A histidine sits on a helix of the target, a DivIVA domain-containing protein from Mycobacteriaceae, beside another helix that mixes acidic and hydrophobic side chains. An 85-residue helical minibinder is modelled across this surface. The structures here are computed, not measured, so every effect on binding should be read as a prediction.

Target sequence: MAKNRLHTITAADIRDATFGKPPIGQQGYRHEDVDNFLRMIAERLDAGQLVSPKEVHAITFRRPPMFQRGYNAVEVDEFLDRLALAAQQELTRRERDSH

Starting binder: MLSEEEKEFLEFFRQFLKQIVRRARRSGNFPVYFKRLERYKEEYSEKGPSYEELVDKFMKKLKKYEKERKEEEKRKKEEEEKKKQ

A model of the two together, with the target as the first chain:
């Protein structure tokens, strides 16, 4: 059992994630799109389901509406990087344990 | 010799770095992503020389794209100045 790796990213980590505003003059990611994606991921983790690193790599978010700044894209991207790494480690762990 | 597990992670890592470069190109915020690649190079150097070599490869690509972006911006600025003459 690779419990240390399983505790790297949990559903609670997803729900507790926060992101700042983008620097002035830059647009971030639309809040709704990021929130919807992260909620879906948290639900999968609660259900014990695998998270696909490819899906995390492929996700894109719309720009915020006029006069809204959205989430800081660099901070969101860094969180997604950590999620993809953790997801890949979990995939590798499950392949090893299935033998 | 790399195990099958190590080969799989190395291929994932290559795609992972490719995504970082893609995000830098999309945003235009090259310094932030270059610093992130430096962090990953340091973090993964002990896993083997293949990881360090991969990060170096993508850091070079990032510098190339940054240079291309600066040249494009310079050309557009020069074209706008000519239109004002």
């Amino acid at each position: 059992m690779a419990k240390n790796r399983l505790h790297t990213i949990t559903a609670a980590d997803i729900r507790d994630a926060t992101f700042g505003k983008p620097p002035i003059g830059q647009q971030g990611y639309r809040h709704e799109d990021v929130d919807n994606f992260l909620r879906m991921i948290a639900e999968r983790l609660d259900a014990g389901q695998l998270v696909s690193p490819k899906e995390v790599h492929a996700i894109t978010f719309r720009r915020p509406p006029m006069f809204q700044r959205g989430y800081n894209a660099v901070e969101v991207d860094e969180f997604l990087d950590r999620l993809a790494l953790a997801a890949q480690q979990e995939l590798t762990r499950r392949e090893r344990d299935s033998h | 010799m790399l195990s099958e597990e190590e080969k799989e992670f190395l291929e994932f890592f290559r795609q992972f770095l490719k995504q970082i470069v893609r995000r830098a190109r999309r945003s235009g915020n090259f310094p932030v992503y270059f610093k992130r690649l430096e962090r990953y190079k340091e973090e993964y150097s002990e896993k083997g020389p293949s990881y360090e070599e991969l990060v170096d490869k993508f850091m070079k690509k990032l510098k190339k794209y940054e240079k291309e972006r600066k040249e494009e911006e310079k050309r557009k600025k020069e074209e706008e100045e000519k239109k004002k003459q």

The histidine is the target's His57, and Phe12, Phe16 and Gln19 of the binder's first helix lie against it. The binder's Arg23, with Arg36 and Arg39 from its second helix, faces an acidic patch formed by the target's Asp77, Glu78 and Asp81. Each trial mutates the best binder so far, the parent, and is compared with it.

Trial 1 makes F16H, and predicted binding is much stronger. The phenylalanine rested against the target's His57, Asp81 and Leu85. Histidine gives up Leu85, stays against the other two and forms a hydrogen bond to His57. A polar ring probably suits these polar neighbours better than a purely hydrophobic one does. This variant becomes the parent.

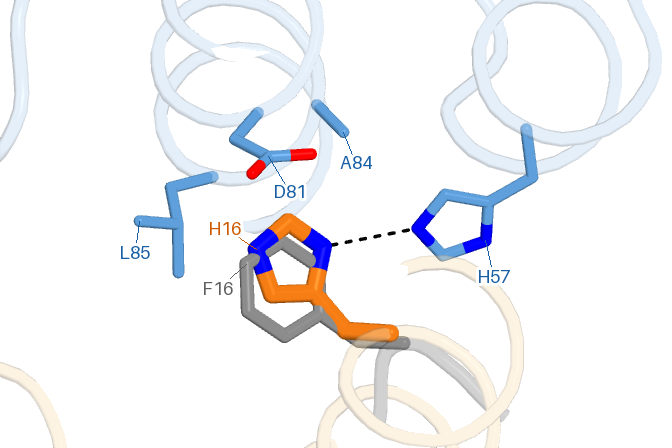
F16H beside target His57, Asp81, Ala84 and Leu85, with the old side chain gray, the new one orange and target residues blue. Each close-up shows one of several predicted models, with close polar atoms joined by dashes; some don't hold up in repeat predictions, and the text doesn't count them.

Trial 2, E8K/H16L, is predicted to be very damaging. Lys8 turns a like-charge approach to the target's Glu95 into a salt bridge. Leu16 reaches the target's Leu85 but cannot hydrogen-bond to His57, and the binder's Tyr40 loses its own contact with Leu85. The missing hydrogen bond is the likelier cause, although the two mutations are not separated.

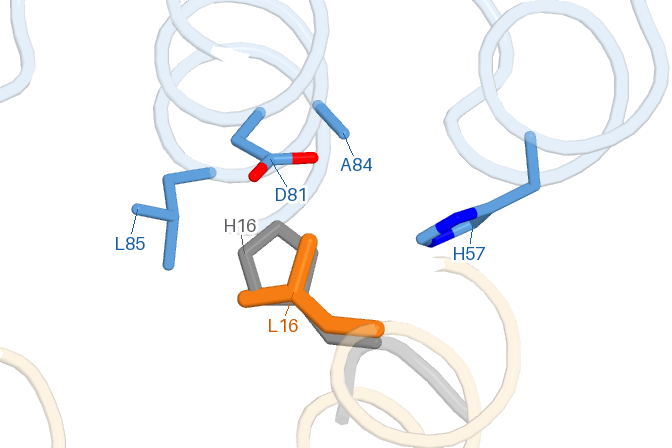
H16L with target His57, Asp81, Ala84 and Leu85.

With F9N/R36Y in trial 3, the modelled interaction gets much weaker. The variant cannot be placed reliably on the target, so only the old contacts are informative. Phe9 lay against the target's Gln88, while Arg36 bonded to the backbone of Val74, leaned on Glu78 and paired with Asp81. Removing a positive charge from that acidic patch is plausibly costly, but either mutation could be responsible.

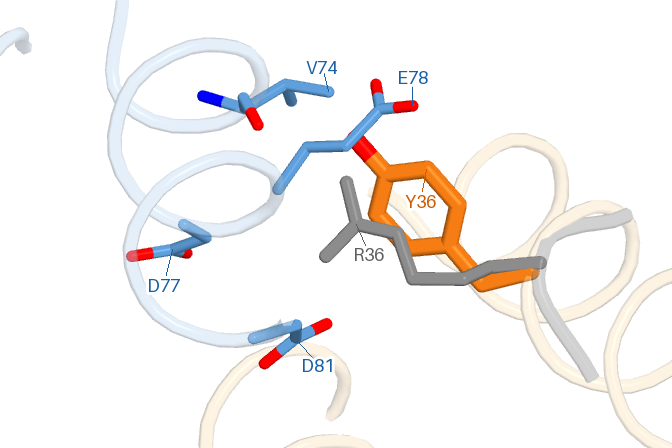
R36Y laid onto the parent's pose, with target Val74, Asp77, Glu78 and Asp81.

Trial 4 puts K47L in the second helix, and predicted binding is weaker. The lysine had no lasting contact with the target, whereas leucine touches the target's Met1. These contacts do not explain the loss.

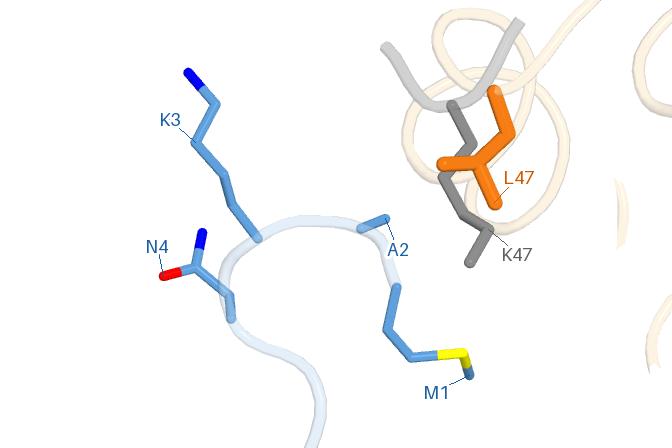
K47L near target Met1, Ala2, Lys3 and Asn4.

E5I, in trial 5, is predicted to be damaging. Near the start of the first helix, Glu5 sat against the target's Thr92 and formed a salt bridge with Arg96. Isoleucine only rests against Arg96, which suggests that nonpolar contact is a poor substitute for the charge pair.

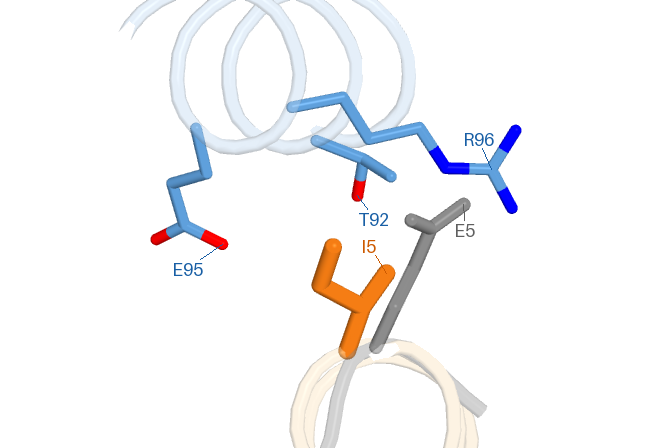
E5I with target Thr92, Glu95 and Arg96.

Trial 6 makes H16F/S50E, and the modelled interaction gets far weaker. Position 50, in the third helix, has no persistent target contact with either side chain. Restoring Phe16 trades the hydrogen bond to the target's His57 for contact with Leu85. The binder's Arg23 also loses its salt bridge to target Asp77, and its Tyr33 leaves target Val74. Since H16F undoes trial 1, it probably accounts for the decline.

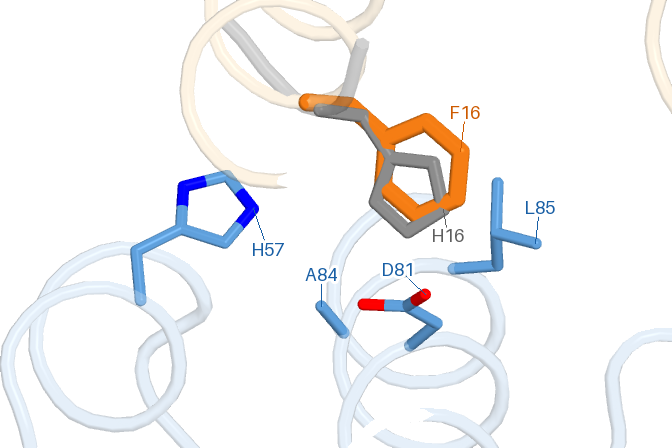
H16F among target His57, Asp81, Ala84 and Leu85.

For E8A/F9N in trial 7, predicted binding is much weaker. Ala8 removes the negative charge near the target's Glu95, and Asn9 exchanges the ring's packing on Gln88 for a hydrogen bond to Thr92. The binder's His16 now touches target Leu85, but its Tyr33 and Arg36 both lose hold of target Val74. F9N is shared with trial 3, which casts suspicion on losing the ring without isolating it.

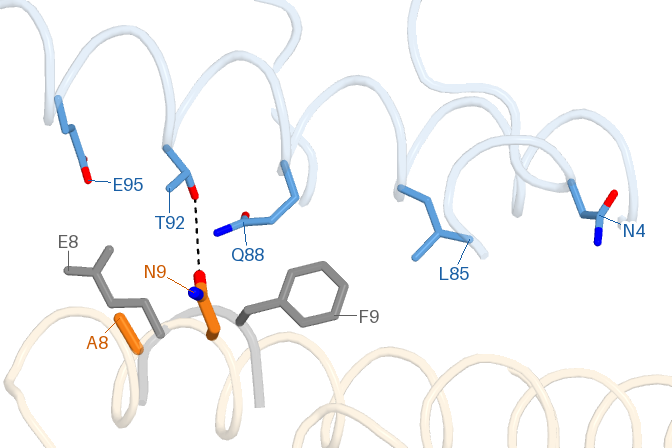
F9N and E8A with target Asn4, Leu85, Gln88, Thr92 and Glu95.

Trial 8, N29Q, is predicted to be severely damaging. Asn29 lies in the loop between the binder's first two helices and only grazes the target's Gln26 and Val74. With glutamine, no dependable arrangement of the complex emerges. Such slight contacts cannot explain this, though the loop may need a backbone shape that asparagine adopts more readily.

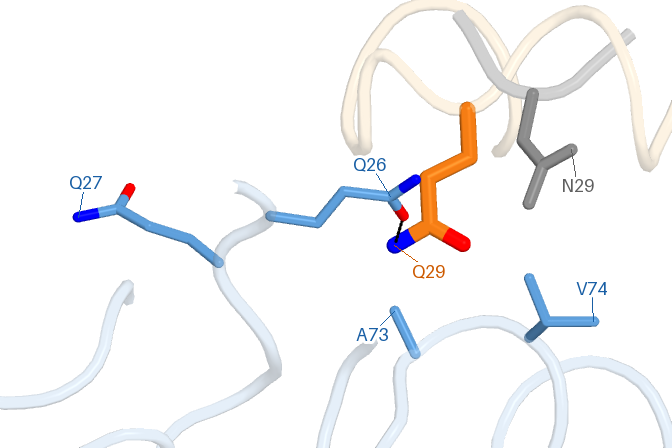
N29Q near target Gln26, Gln27, Ala73 and Val74.

Trial 9 makes Q15D, which is predicted to be tolerated. Both side chains merely brush the target's His57 from the first helix, so there seems little to gain or lose. The parent is retained.

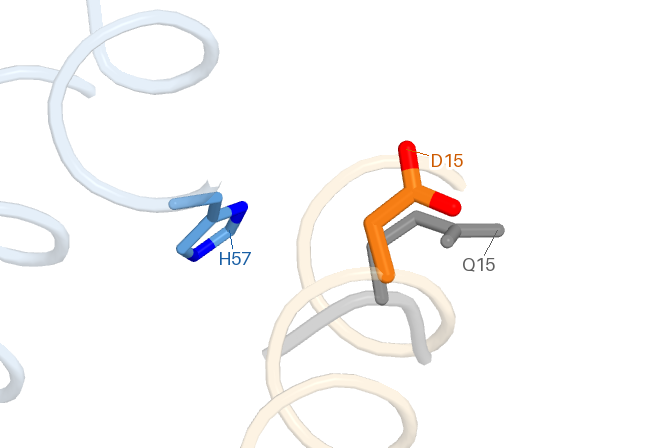
Q15D beside target His57.

With Q15D/Q19A in trial 10, the modelled interaction gets stronger. Asp15 remains marginal, and Ala19 still lies against the target's His57. The new contacts appear further along the helix, where the binder's Arg22 hydrogen-bonds to the target backbone at His57, and Arg23 does so at Val56 and His57. Because Q15D alone was neutral, Q19A is the likely source of the gain, perhaps because a small side chain lets the arginines approach. Both mutations join His16 in the new parent.

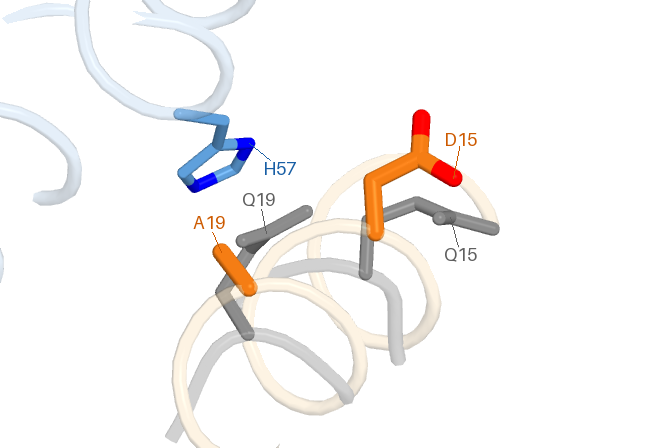
Q19A and Q15D beside target His57.

Trial 11 makes R36M/Y40R in the second helix, and predicted binding is weaker. Met36 lies against the target's Asp77 and Glu78, without the arginine's bonds to Asp81 and the Val74 backbone. Arg40 pairs with Glu78 and Asp81 but abandons the tyrosine's contact with Leu85. In the binder's first helix, Ile20 leaves target Asp81, Arg23 loses its bond to the His57 backbone, and Arg26 swaps a backbone bond at target Phe61 for contact with Thr60. Relocating the positive charge apparently does not repay these losses.

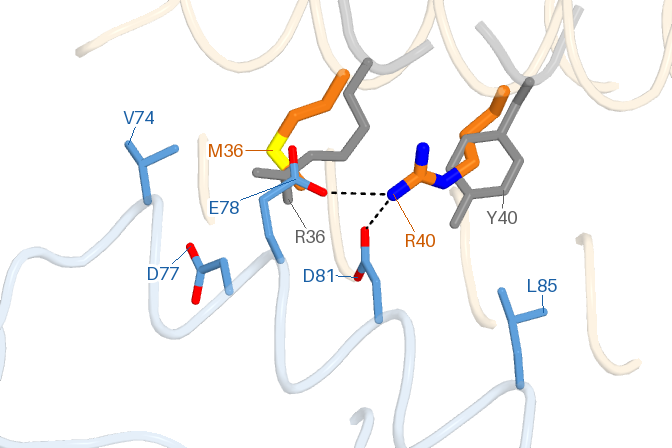
R36M and Y40R with target Val74, Asp77, Glu78, Asp81 and Leu85.

F12T/R22S, in trial 12, is predicted to be very damaging, and the variant has no trustworthy placement. Phe12 nestled among the target's Pro53, His57, Ala84, Leu85 and Gln88, a space threonine is probably too small to fill. Serine is likewise unlikely to reach the His57 backbone as Arg22 did. The cost cannot be divided between them.

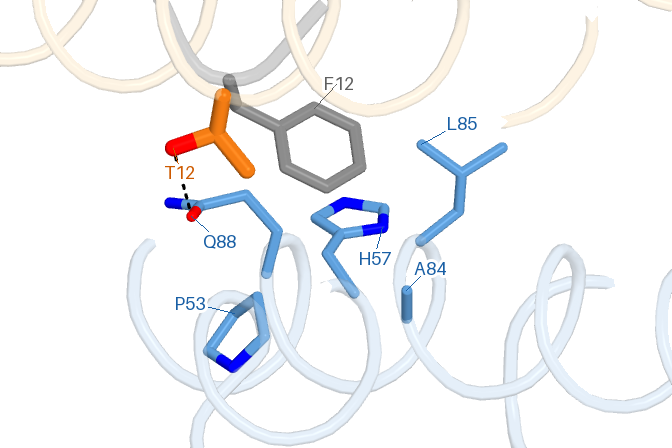
F12T among target Pro53, His57, Ala84, Leu85 and Gln88.

Trial 13 takes Y40R alone, and the modelled interaction gets weaker. Arginine gains a salt bridge to the target's Asp81 and gives up Leu85, while the binder's Ile20 and Tyr33 come away from target Asp81 and Val74, respectively. The tyrosine's packing seems worth more than another charge pair. Y40R could therefore explain trial 11, leaving the effect of R36M uncertain.

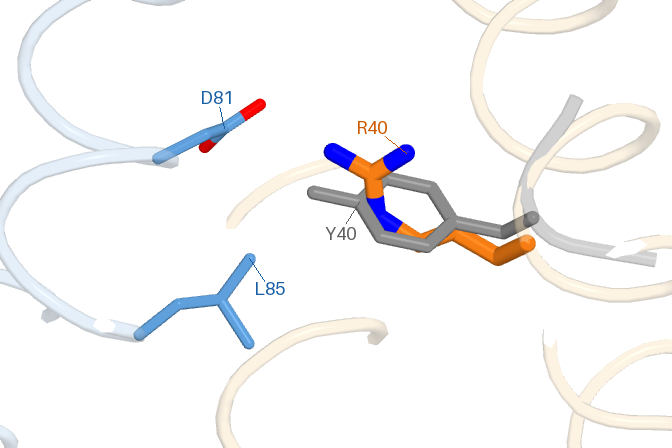
Y40R with target Asp81 and Leu85.

After V32A in trial 14, predicted binding is about the same. Alanine keeps this second-helix position against the target's Val74, which the binder's Asn29 now also contacts. The binder's Arg36 settles against target Asp81, while its Arg23 loses a salt bridge there and its contact with target Leu80. These shifts may offset one another, and the parent keeps valine.

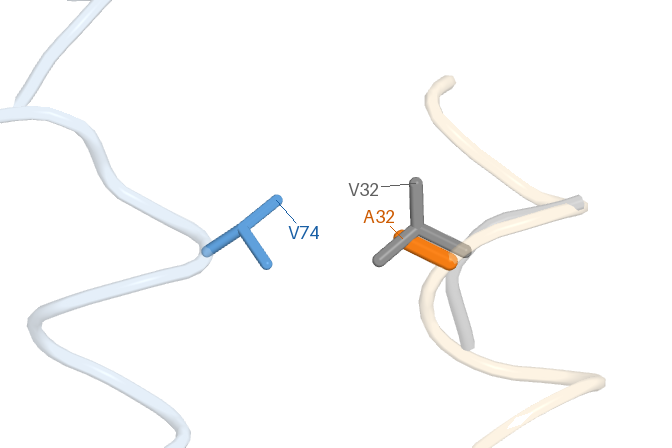
V32A beside target Val74.

Trial 15, D15H, is predicted to be tolerated. Histidine skims the target's His57 just as aspartate did. The binder's Arg36 gains packing against target Asp81, and its Asn29 loses a hydrogen bond to target Gln26. Position 15 looks peripheral, and Asp15 stays.

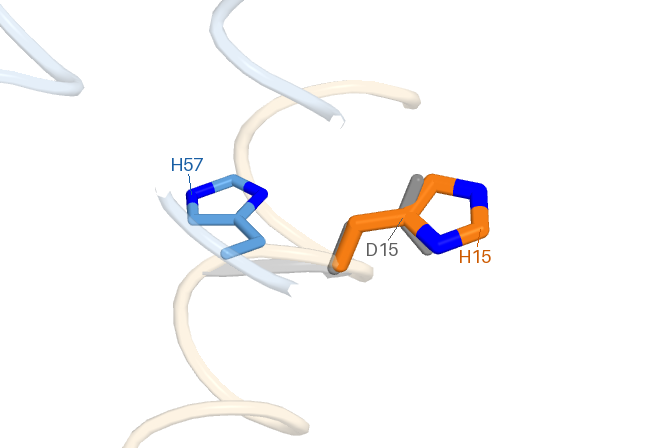
D15H beside target His57.

With E8V/E46S in trial 16, the modelled interaction is essentially unchanged. Val8 removes the like charge near the target's Glu95 and scarcely reaches Gln88. Ser46, in the second helix, drops the glutamate's hydrogen bond to the backbone of target Met1. Either both effects are small or they cancel, and neither mutation is kept.

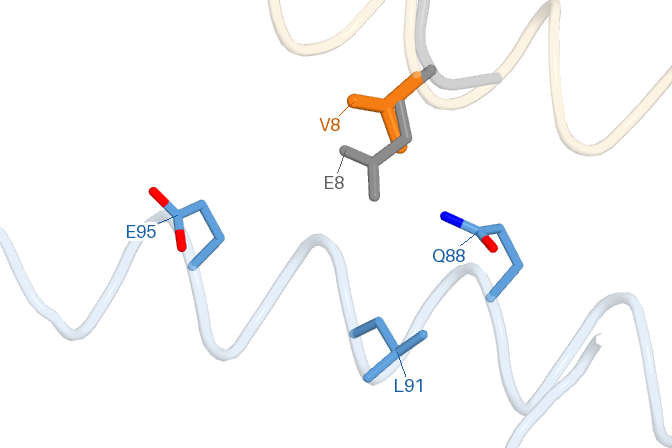
E8V with target Gln88, Leu91 and Glu95.

Trial 17 makes E8G, and predicted binding hardly changes. Glycine also removes the charge near the target's Glu95 and makes only glancing contact with Gln88. That apparent repulsion probably costs little, which points further toward H16L and F9N as the harmful mutations in trials 2 and 7. The parent keeps Glu8.

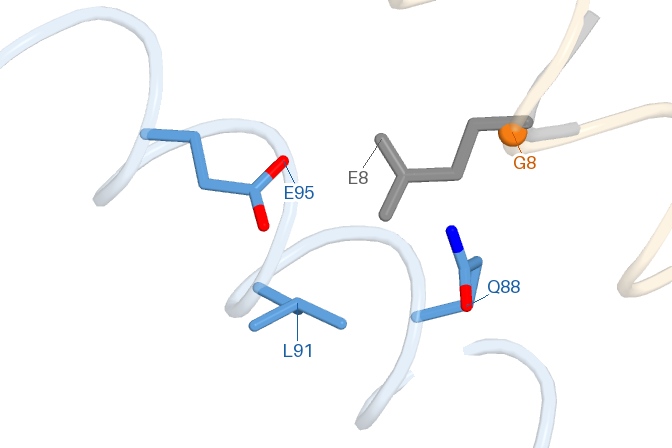
E8G with target Gln88, Leu91 and Glu95.

The best design overall comes from trial 10 and carries F16H together with Q15D/Q19A. Its predicted binding is much stronger than that of the starting binder, and its interface is modelled with confidence.

Final binder: MLSEEEKEFLEFFRDHLKAIVRRARRSGNFPVYFKRLERYKEEYSEKGPSYEELVDKFMKKLKKYEKERKEEEKRKKEEEEKKKQ

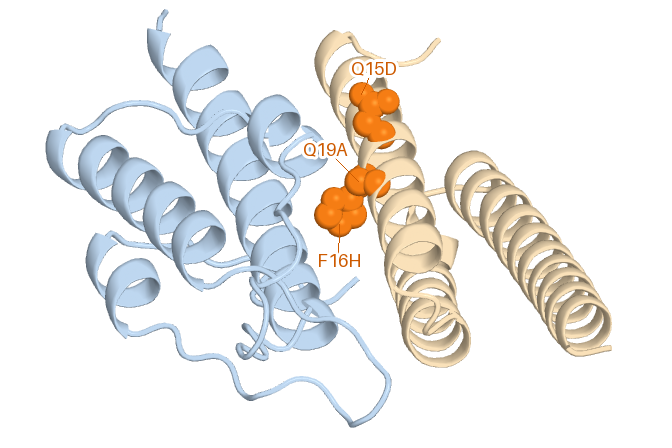
The whole final complex, with the target pale blue, the binder pale orange and the side chains that differ from the start as orange spheres.

For this target, the predictions favor a binder helix fitted closely around the target's His57. The clearest preferences are a hydrogen-bonding histidine at binder position 16 and, probably, a small residue at 19, with Arg22 and Arg23 reaching the target backbone. They also favor keeping the binder's aromatic Phe9 and Phe12, though that evidence comes from paired mutations. Binder position 5 is best left acidic opposite target Arg96, position 40 as tyrosine against target Leu85, and loop position 29 as asparagine. The binder's Arg23, Tyr33, Arg36 and Arg39 cover the acidic patch in the model, although none is tested alone, while positions 8, 15 and 32 allow some variation. The changes to avoid are a hydrophobic residue at 16, even a modest lengthening to glutamine at 29, leucine at 47, and trading the packing at 40 for an extra salt bridge.